Target, a DUF2241 domain-containing protein: MSTESKHPGELSLSKLLATLTTKLHPKIYVFAVIKDESKLPPFSEVDMLFREADSEGVTVIASRQYAEAQGIEYFFPCRKMTLDVTSSLEAVGFIAVVATRLAAGGMGVNPVSGFYHDHLYVPDGKEEDAVRIIAELAEEKKRETGIN

Starting design, a 63-residue minibinder: GREELLEQLRAARSYFDKMSDYYEEALGSGDPQERMNAFILYQSAKRIYQQTAEYVVEELRKL

Here is the predicted structure of the unmutated complex.
Amino acid sequence: MSTESKHPGELSLSKLLATLTTKLHPKIYVFAVIKDESKLPPFSEVDMLFREADSEGVTVIASRQYAEAQGIEYFFPCRKMTLDVTSSLEAVGFIAVVATRLAAGGMGVNPVSGFYHDHLYVPDGKEEDAVRIIAELAEEKKRETGIN
Amino acid sequence: GREELLEQLRAARSYFDKMSDYYEEALGSGDPQERMNAFILYQSAKRIYQQTAEYVVEELRKL
Repeated sequence: MSTESKHPGELSLSKLLATLTTKLHPKIYVFAVIKDESKLPPFSEVDMLFREADSEGVTVIASRQYAEAQGIEYFFPCRKMTLDVTSSLEAVGFIAVVATRLAAGGMGVNPVSGFYHDHLYVPDGKEEDAVRIIAELAEEKKRETGIN
Repeated sequence: GREELLEQLRAARSYFDKMSDYYEEALGSGDPQERMNAFILYQSAKRIYQQTAEYVVEELRKL
């Protein structure tokens, strides 16, 4: 069949999903917006900094423990899962399939693409379901593609 | 292939629709935390849909 990807180093989406594993990180994270840059959390407490437009400030994904200790208003308590695949940054369809499968299991997700890996931030309290759902997806794709 | 690409697009749209519904429900609540939590998820779903649509259109042009 001539429907497979022709790019060097790319795997078909089903084959990438078949190899998917996850690493669940131990911290609870939160989203916050810091308008005064002198109040940014230290580097060890931050997973992501994103400079928003003009007066909107800096979006951070920071440890909940630090945010609470500093009285920082925060939202979306979440857990971080690192996706372990050798996908390129062009794997947009990959994230959509994973997010949709998690939504079928009753949760939303915030994906963040790092240089080496994609990461998912899932609602705190849903992390064990998320690990299970992603493992089930990978197993389904192994059966579909014949990868063991 | 074409069918796999279309499935990805449909999945991303379905997810966006679900998160849009969730956000609309949260707007009707009196809980600002729920509204912001839902907004964060809605924005993420919108980004996923937009990126998926752009990706699928480009890949279909190659077929």

The site combines a largely nonpolar helical surface of the target, from Gly93 to Ala103, with its Gly108 to Pro111 segment and an aromatic patch of Phe31, Phe75 and Phe76. The binder's first helix runs from target Leu13 toward Ala103, while its second crosses from the aromatic patch to target Ala96. Nothing here has been assayed: all structures and effects on binding are a model's predictions.

## Mutant 1: Y15F, Y55F

Together, Y15F and Y55F are predicted to be strongly deleterious. In the starting design, binder Tyr15 lies against target Ala99 and Ala103 and hydrogen-bonds to the Val109 backbone, while binder Tyr55 only grazes the target. Without the two hydroxyls, the binder cannot be placed reliably. The lost hydrogen bond is a plausible cause, but neither change is tested alone.

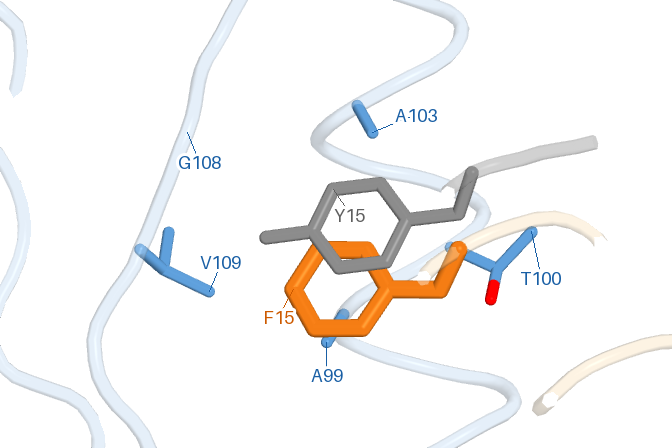
Y15F beside target Ala99, Ala103 and Val109, with the old side chain gray, the new one orange and target residues blue. The close-ups each come from a single predicted structure, whose polar contacts are dashed; only those that persist from model to model count as bonds in the text.

## Mutant 2: Y15S

The predicted effect of Y15S is negative, and the binding mode becomes uncertain. Serine keeps a hydroxyl but is probably too short to reach target Val109 or cover the nearby alanines.

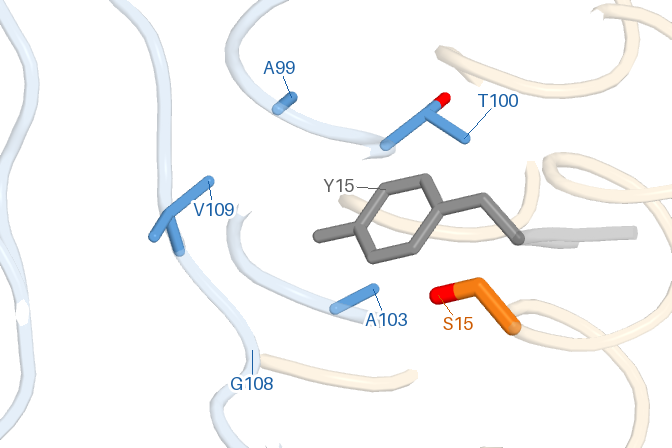
Y15S near target Ala99, Ala103 and Val109.

## Mutant 3: Y15W

With Y15W, the modelled interface deteriorates, again leaving no dependable placement. Tryptophan offers ample nonpolar surface, but its broad ring may fit poorly against the target helix. The starting sequence remains the working design.

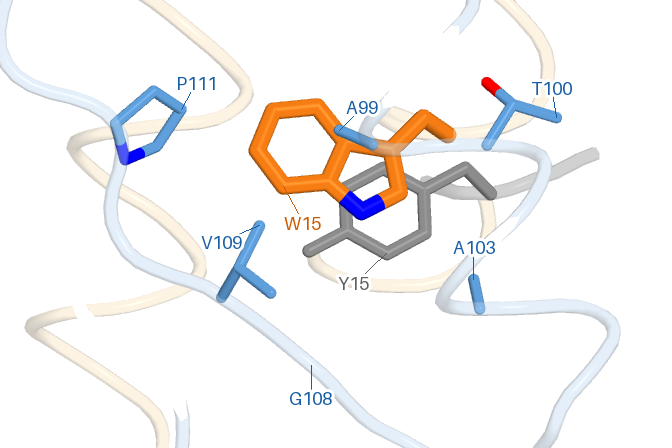
Y15W with target Ala99, Ala103, Val109 and Pro111.

## Mutant 4: L41E

L41E has a strongly negative predicted effect. Binder Leu41 sits against target Phe76, Gly108 and Val109, and the mutant has no convincing bound arrangement. Burying a carboxylate there would probably cost hydration without supplying a countercharge.

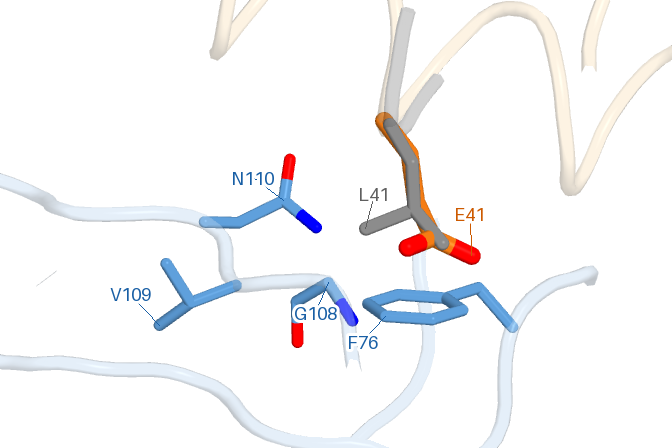
L41E facing target Phe76, Gly108 and Val109.

## Mutant 5: E4D

E4D is predicted to be beneficial. Binder Glu4 only brushes target Leu13 and Ser14, whereas Asp4 settles against Gly9, Glu10 and Leu13 of the target. The charge is unchanged, so the shorter side chain probably just fits better. Asp4 enters the working design.

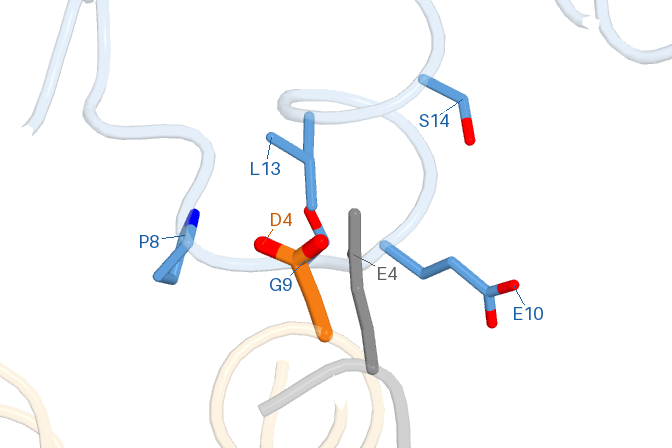
E4D beside target Gly9, Glu10, Leu13 and Ser14.

## Mutant 6: Y55W

The modelled interface improves with Y55W. Binder Tyr55 scarcely reaches target Ala91, while the larger indole rests on both Ala91 and Val92, presumably burying more nonpolar surface. Elsewhere, binder Glu7 now meets target Leu13, and binder Gln8 and Arg47 hydrogen-bond to the target's Phe94 backbone and Asn110, respectively. The change is kept.

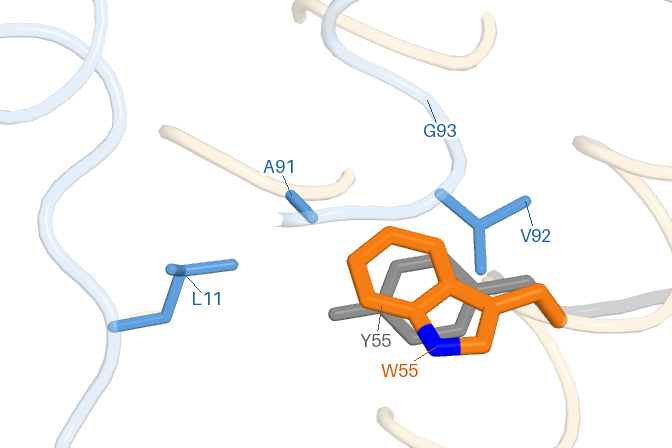
Y55W near target Ala91, Val92 and Gly93.

## Mutant 7: G1R, D4A, Q8N, A12Y

Combining G1R, D4A, Q8N and A12Y is predicted to be highly deleterious, and no trustworthy complex emerges. In the working design, binder Asp4 hydrogen-bonds to the target backbone at Leu13, and binder Gln8 does so at Gly93 and Phe94. Alanine has no polar side chain, and asparagine may fall short. Tyrosine at binder position 12 could also crowd target Ala96, though these effects cannot be separated.

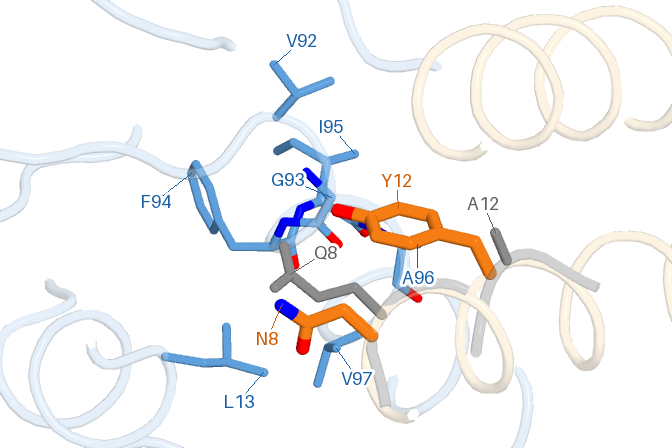
Q8N and A12Y laid onto the earlier design's pose, near target Leu13, Gly93, Phe94 and Ala96.

## Mutant 8: I40V

With I40V, the modelled interface deteriorates sharply. Local contacts do not explain this, since valine still touches target Phe31 and Phe76 and adds Phe75. However, binder Glu7, Gln8 and Arg47 lose the interactions gained with Y55W, suggesting that the smaller side chain alters how the whole binder sits.

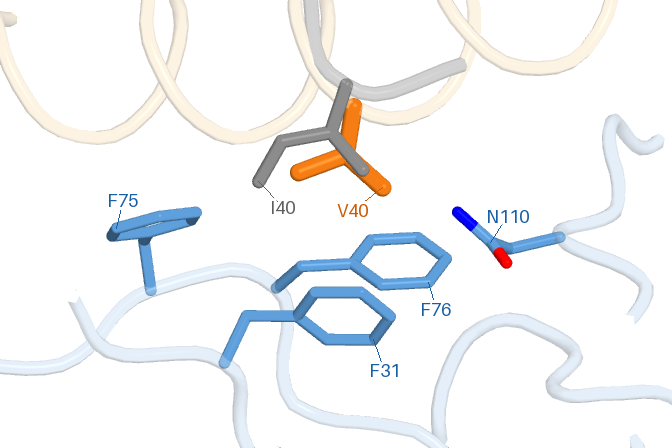
I40V among target Phe31, Phe75 and Phe76.

## Mutant 9: Q8R, N37Q, Q51K, W55F

For Q8R, N37Q, Q51K and W55F together, the predicted effect is negative. Binder Arg8 and Gln37 keep their packing but lose the hydrogen bonds to the target backbone at Gly93, Phe94 and Phe76. Binder Phe55 retains target Val92 but loses Ala91, and position 51 makes no consistent contact either way. The original amides may have had the reach and geometry those backbone groups require.

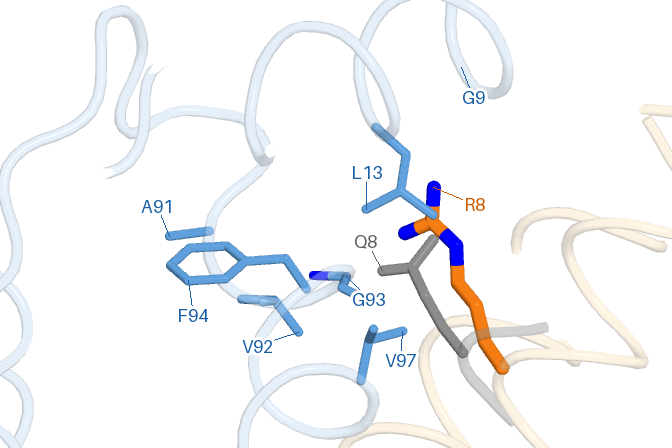
Q8R beside target Leu13, Gly93 and Phe94.

## Mutant 10: Y15L, K18M, I40L, I48L

The set Y15L, K18M, I40L and I48L is predicted to be beneficial and becomes the working design. Binder Leu15 covers target Ala99 and Thr100, giving up the bond to Val109, and binder Met18 replaces a charged side chain against target Ala103. Binder Leu40 keeps target Phe31 but loses Phe76, while binder Leu48 keeps target Ile95 and Ala96 but loses Pro111. Binder Ser44 also loses its bond to target Val109.

These mostly lost contacts do not explain the gain, though a better nonpolar fit might. Evidently the Tyr15 hydrogen bond is dispensable in this setting.

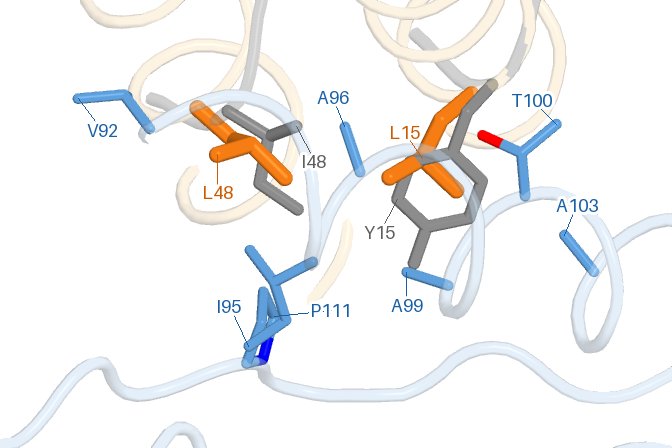
Y15L and I48L against target Ile95, Ala96, Ala99 and Thr100.

## Mutant 11: D4E, E7D, L15F, L41I

D4E, E7D, L15F and L41I have a strongly negative predicted effect. Binder Phe15 extends to target Ala103, Val109 and Pro111, and binder Glu4 and Ile41 preserve their predecessors' contacts. But binder Asp7 and Gln8 no longer press against target Leu13, and binder Trp55 leaves target Val92. Extra contact in one place may come at the expense of the fit elsewhere.

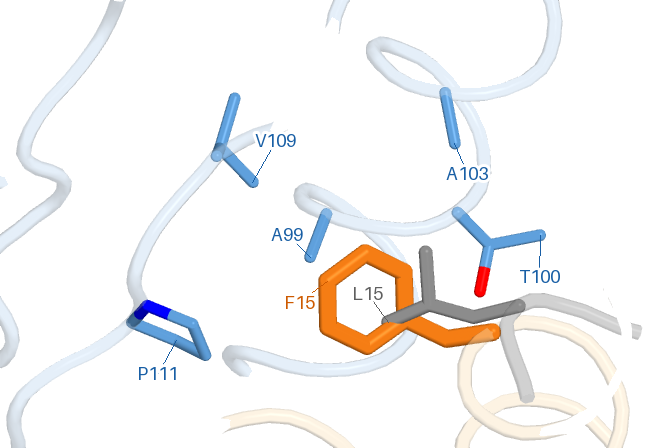
L15F with target Ala99, Ala103, Val109 and Pro111.

## Mutant 12: L15F, N37D, L40V, W55Y

The modelled interface deteriorates greatly with L15F, N37D, L40V and W55Y. Binder Phe15 again spreads its contacts, Asp37 keeps the bond to target Phe76, and binder Val40 also reaches that residue. Meanwhile, binder Tyr55, Gln8 and Gln33 lose their packing with target Ala91, Leu13 and Phe75, respectively. Valine at position 40 is a suspect given mutant 8, but is not isolated here.

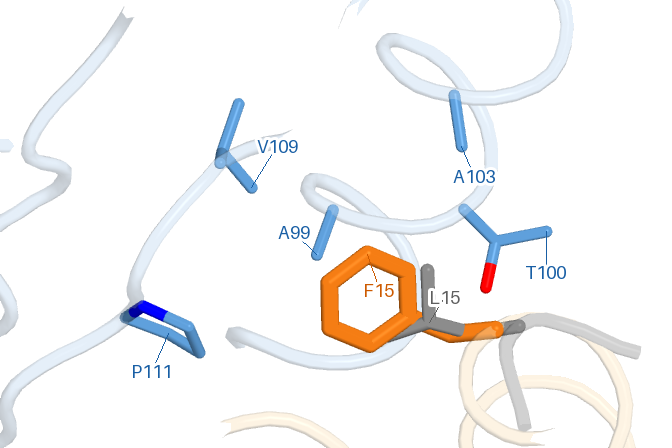
L15F near target Ala99, Thr100, Ala103 and Val109.

## Mutant 13: A11E, A12M, L15A, L40M

A11E, A12M, L15A and L40M are jointly predicted to be very deleterious, leaving the binder's position unresolved. Binder Ala11 normally nestles against target Val97, with its backbone hydrogen-bonded to target Thr100. Glutamate may be too large and polar for that close approach, while alanine at position 15 would remove much of leucine's cover.

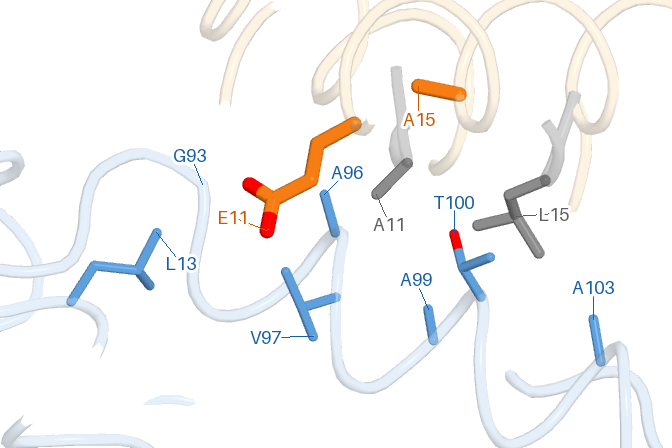
A11E and L15A beside target Val97, Ala99 and Thr100.

## Mutant 14: E3R, E7F, Q8L, S44R

The predicted effect of E3R, E7F, Q8L and S44R is strongly negative. Binder Phe7 adds contact with target Val97, binder Arg44 trades a hydrogen bond to target Asn110 for one to the Pro111 backbone, and position 3 still has no regular partner. Binder Leu8, however, cannot make glutamine's bonds to target Gly93 and Phe94. Leaving those backbone groups unpaired may outweigh the added packing.

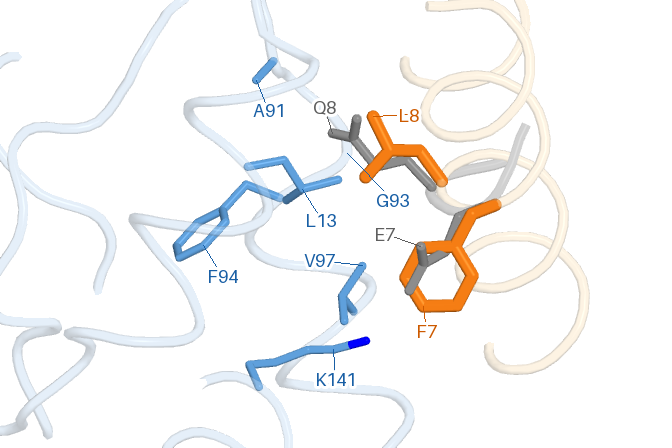
Q8L and E7F near target Leu13, Gly93, Phe94 and Val97.

## Mutant 15: M36G, T52V

With M36G and T52V, the modelled interface improves, and both are carried forward. Binder Thr52 only skims the target, whereas Val52 sits against target Val92 and Gly93. Binder Gly36 gives up most of methionine's contact with target Phe75. Exchanging a hydroxyl for a methyl on a nonpolar surface is the likelier source of the gain, but neither change is tested alone.

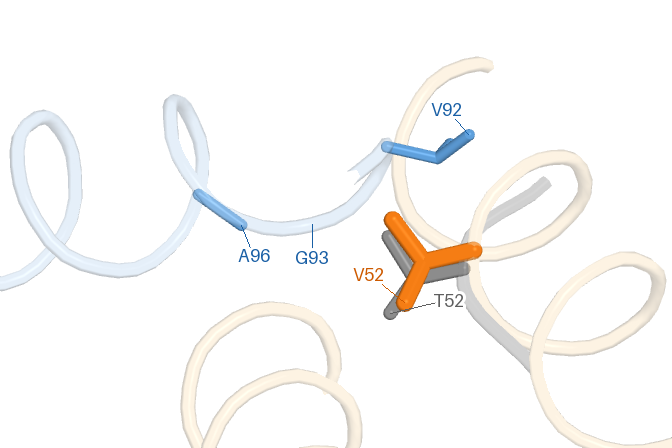
T52V facing target Val92, Gly93 and Ala96.

## Mutant 16: L41A

L41A is predicted to be about neutral, and the working design keeps leucine. Alanine loses target Phe76 and only brushes Gly108 to Asn110. Perhaps in compensation, binder Met18 gains target Thr100 and Ala104, and binder Tyr22 meets target Gly108. This suggests that L41E suffers more from its charge than from losing leucine.

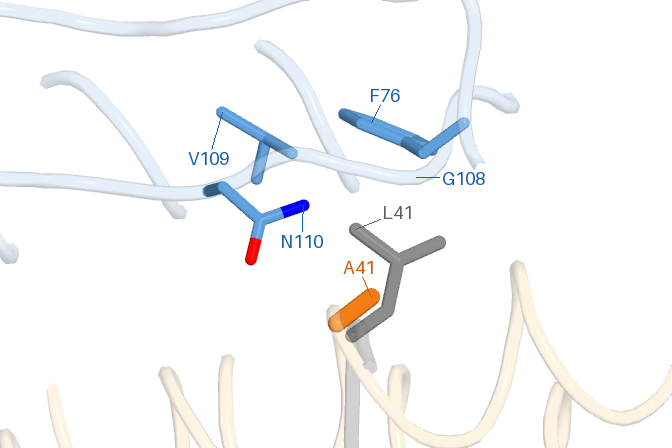
L41A beside target Phe76, Gly108, Val109 and Asn110.

## The final design and what the target wants

The best design is mutant 15, which carries E4D, Y15L, K18M, M36G, I40L, I48L, T52V and Y55W. Its interface is confidently modelled and predicted to be far better than the starting one.

Final sequence: GREDLLEQLRAARSLFDMMSDYYEEALGSGDPQERGNAFLLYQSAKRLYQQVAEWVVEELRKL

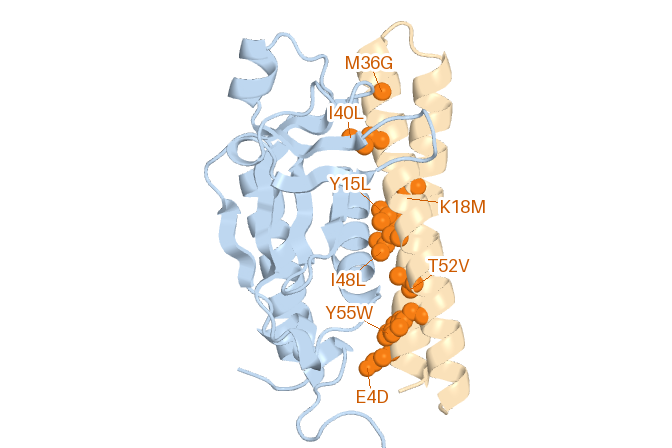
The final complex, with the target pale blue, the binder pale orange and side chains that differ from the start as orange spheres.

The predictions favor polar side chains that reach the target's backbone: binder Asp4 to target Leu13, Gln8 to target Gly93 and Phe94, Gln33 to target Tyr74, and Asn37 to target Phe76. Binder Ser44 adds a hydrogen bond to target Asn110, and binder Arg47 a salt bridge to target Glu52.

Along the target helix, they favor nonpolar binder residues of matched size: a small Ala11, medium Leu15, Met18, Leu48 and Val52, and a large Trp55 over target Ala91 and Val92. Binder Leu40 and Leu41 cover the aromatic patch, although position 41 tolerates alanine. Of the retained changes, only E4D and Y55W are supported individually.

The predictions argue against glutamate at binder position 41, valine at 40, and serine or tryptophan at 15. With less certainty, because the evidence comes from combined changes, they also disfavor phenylalanine at 15, bulky residues at 11 and 12, and replacing Gln8. Additional contacts alone are a poor guide to predicted binding, especially when existing backbone hydrogen bonds or the packing on target Leu13 are lost.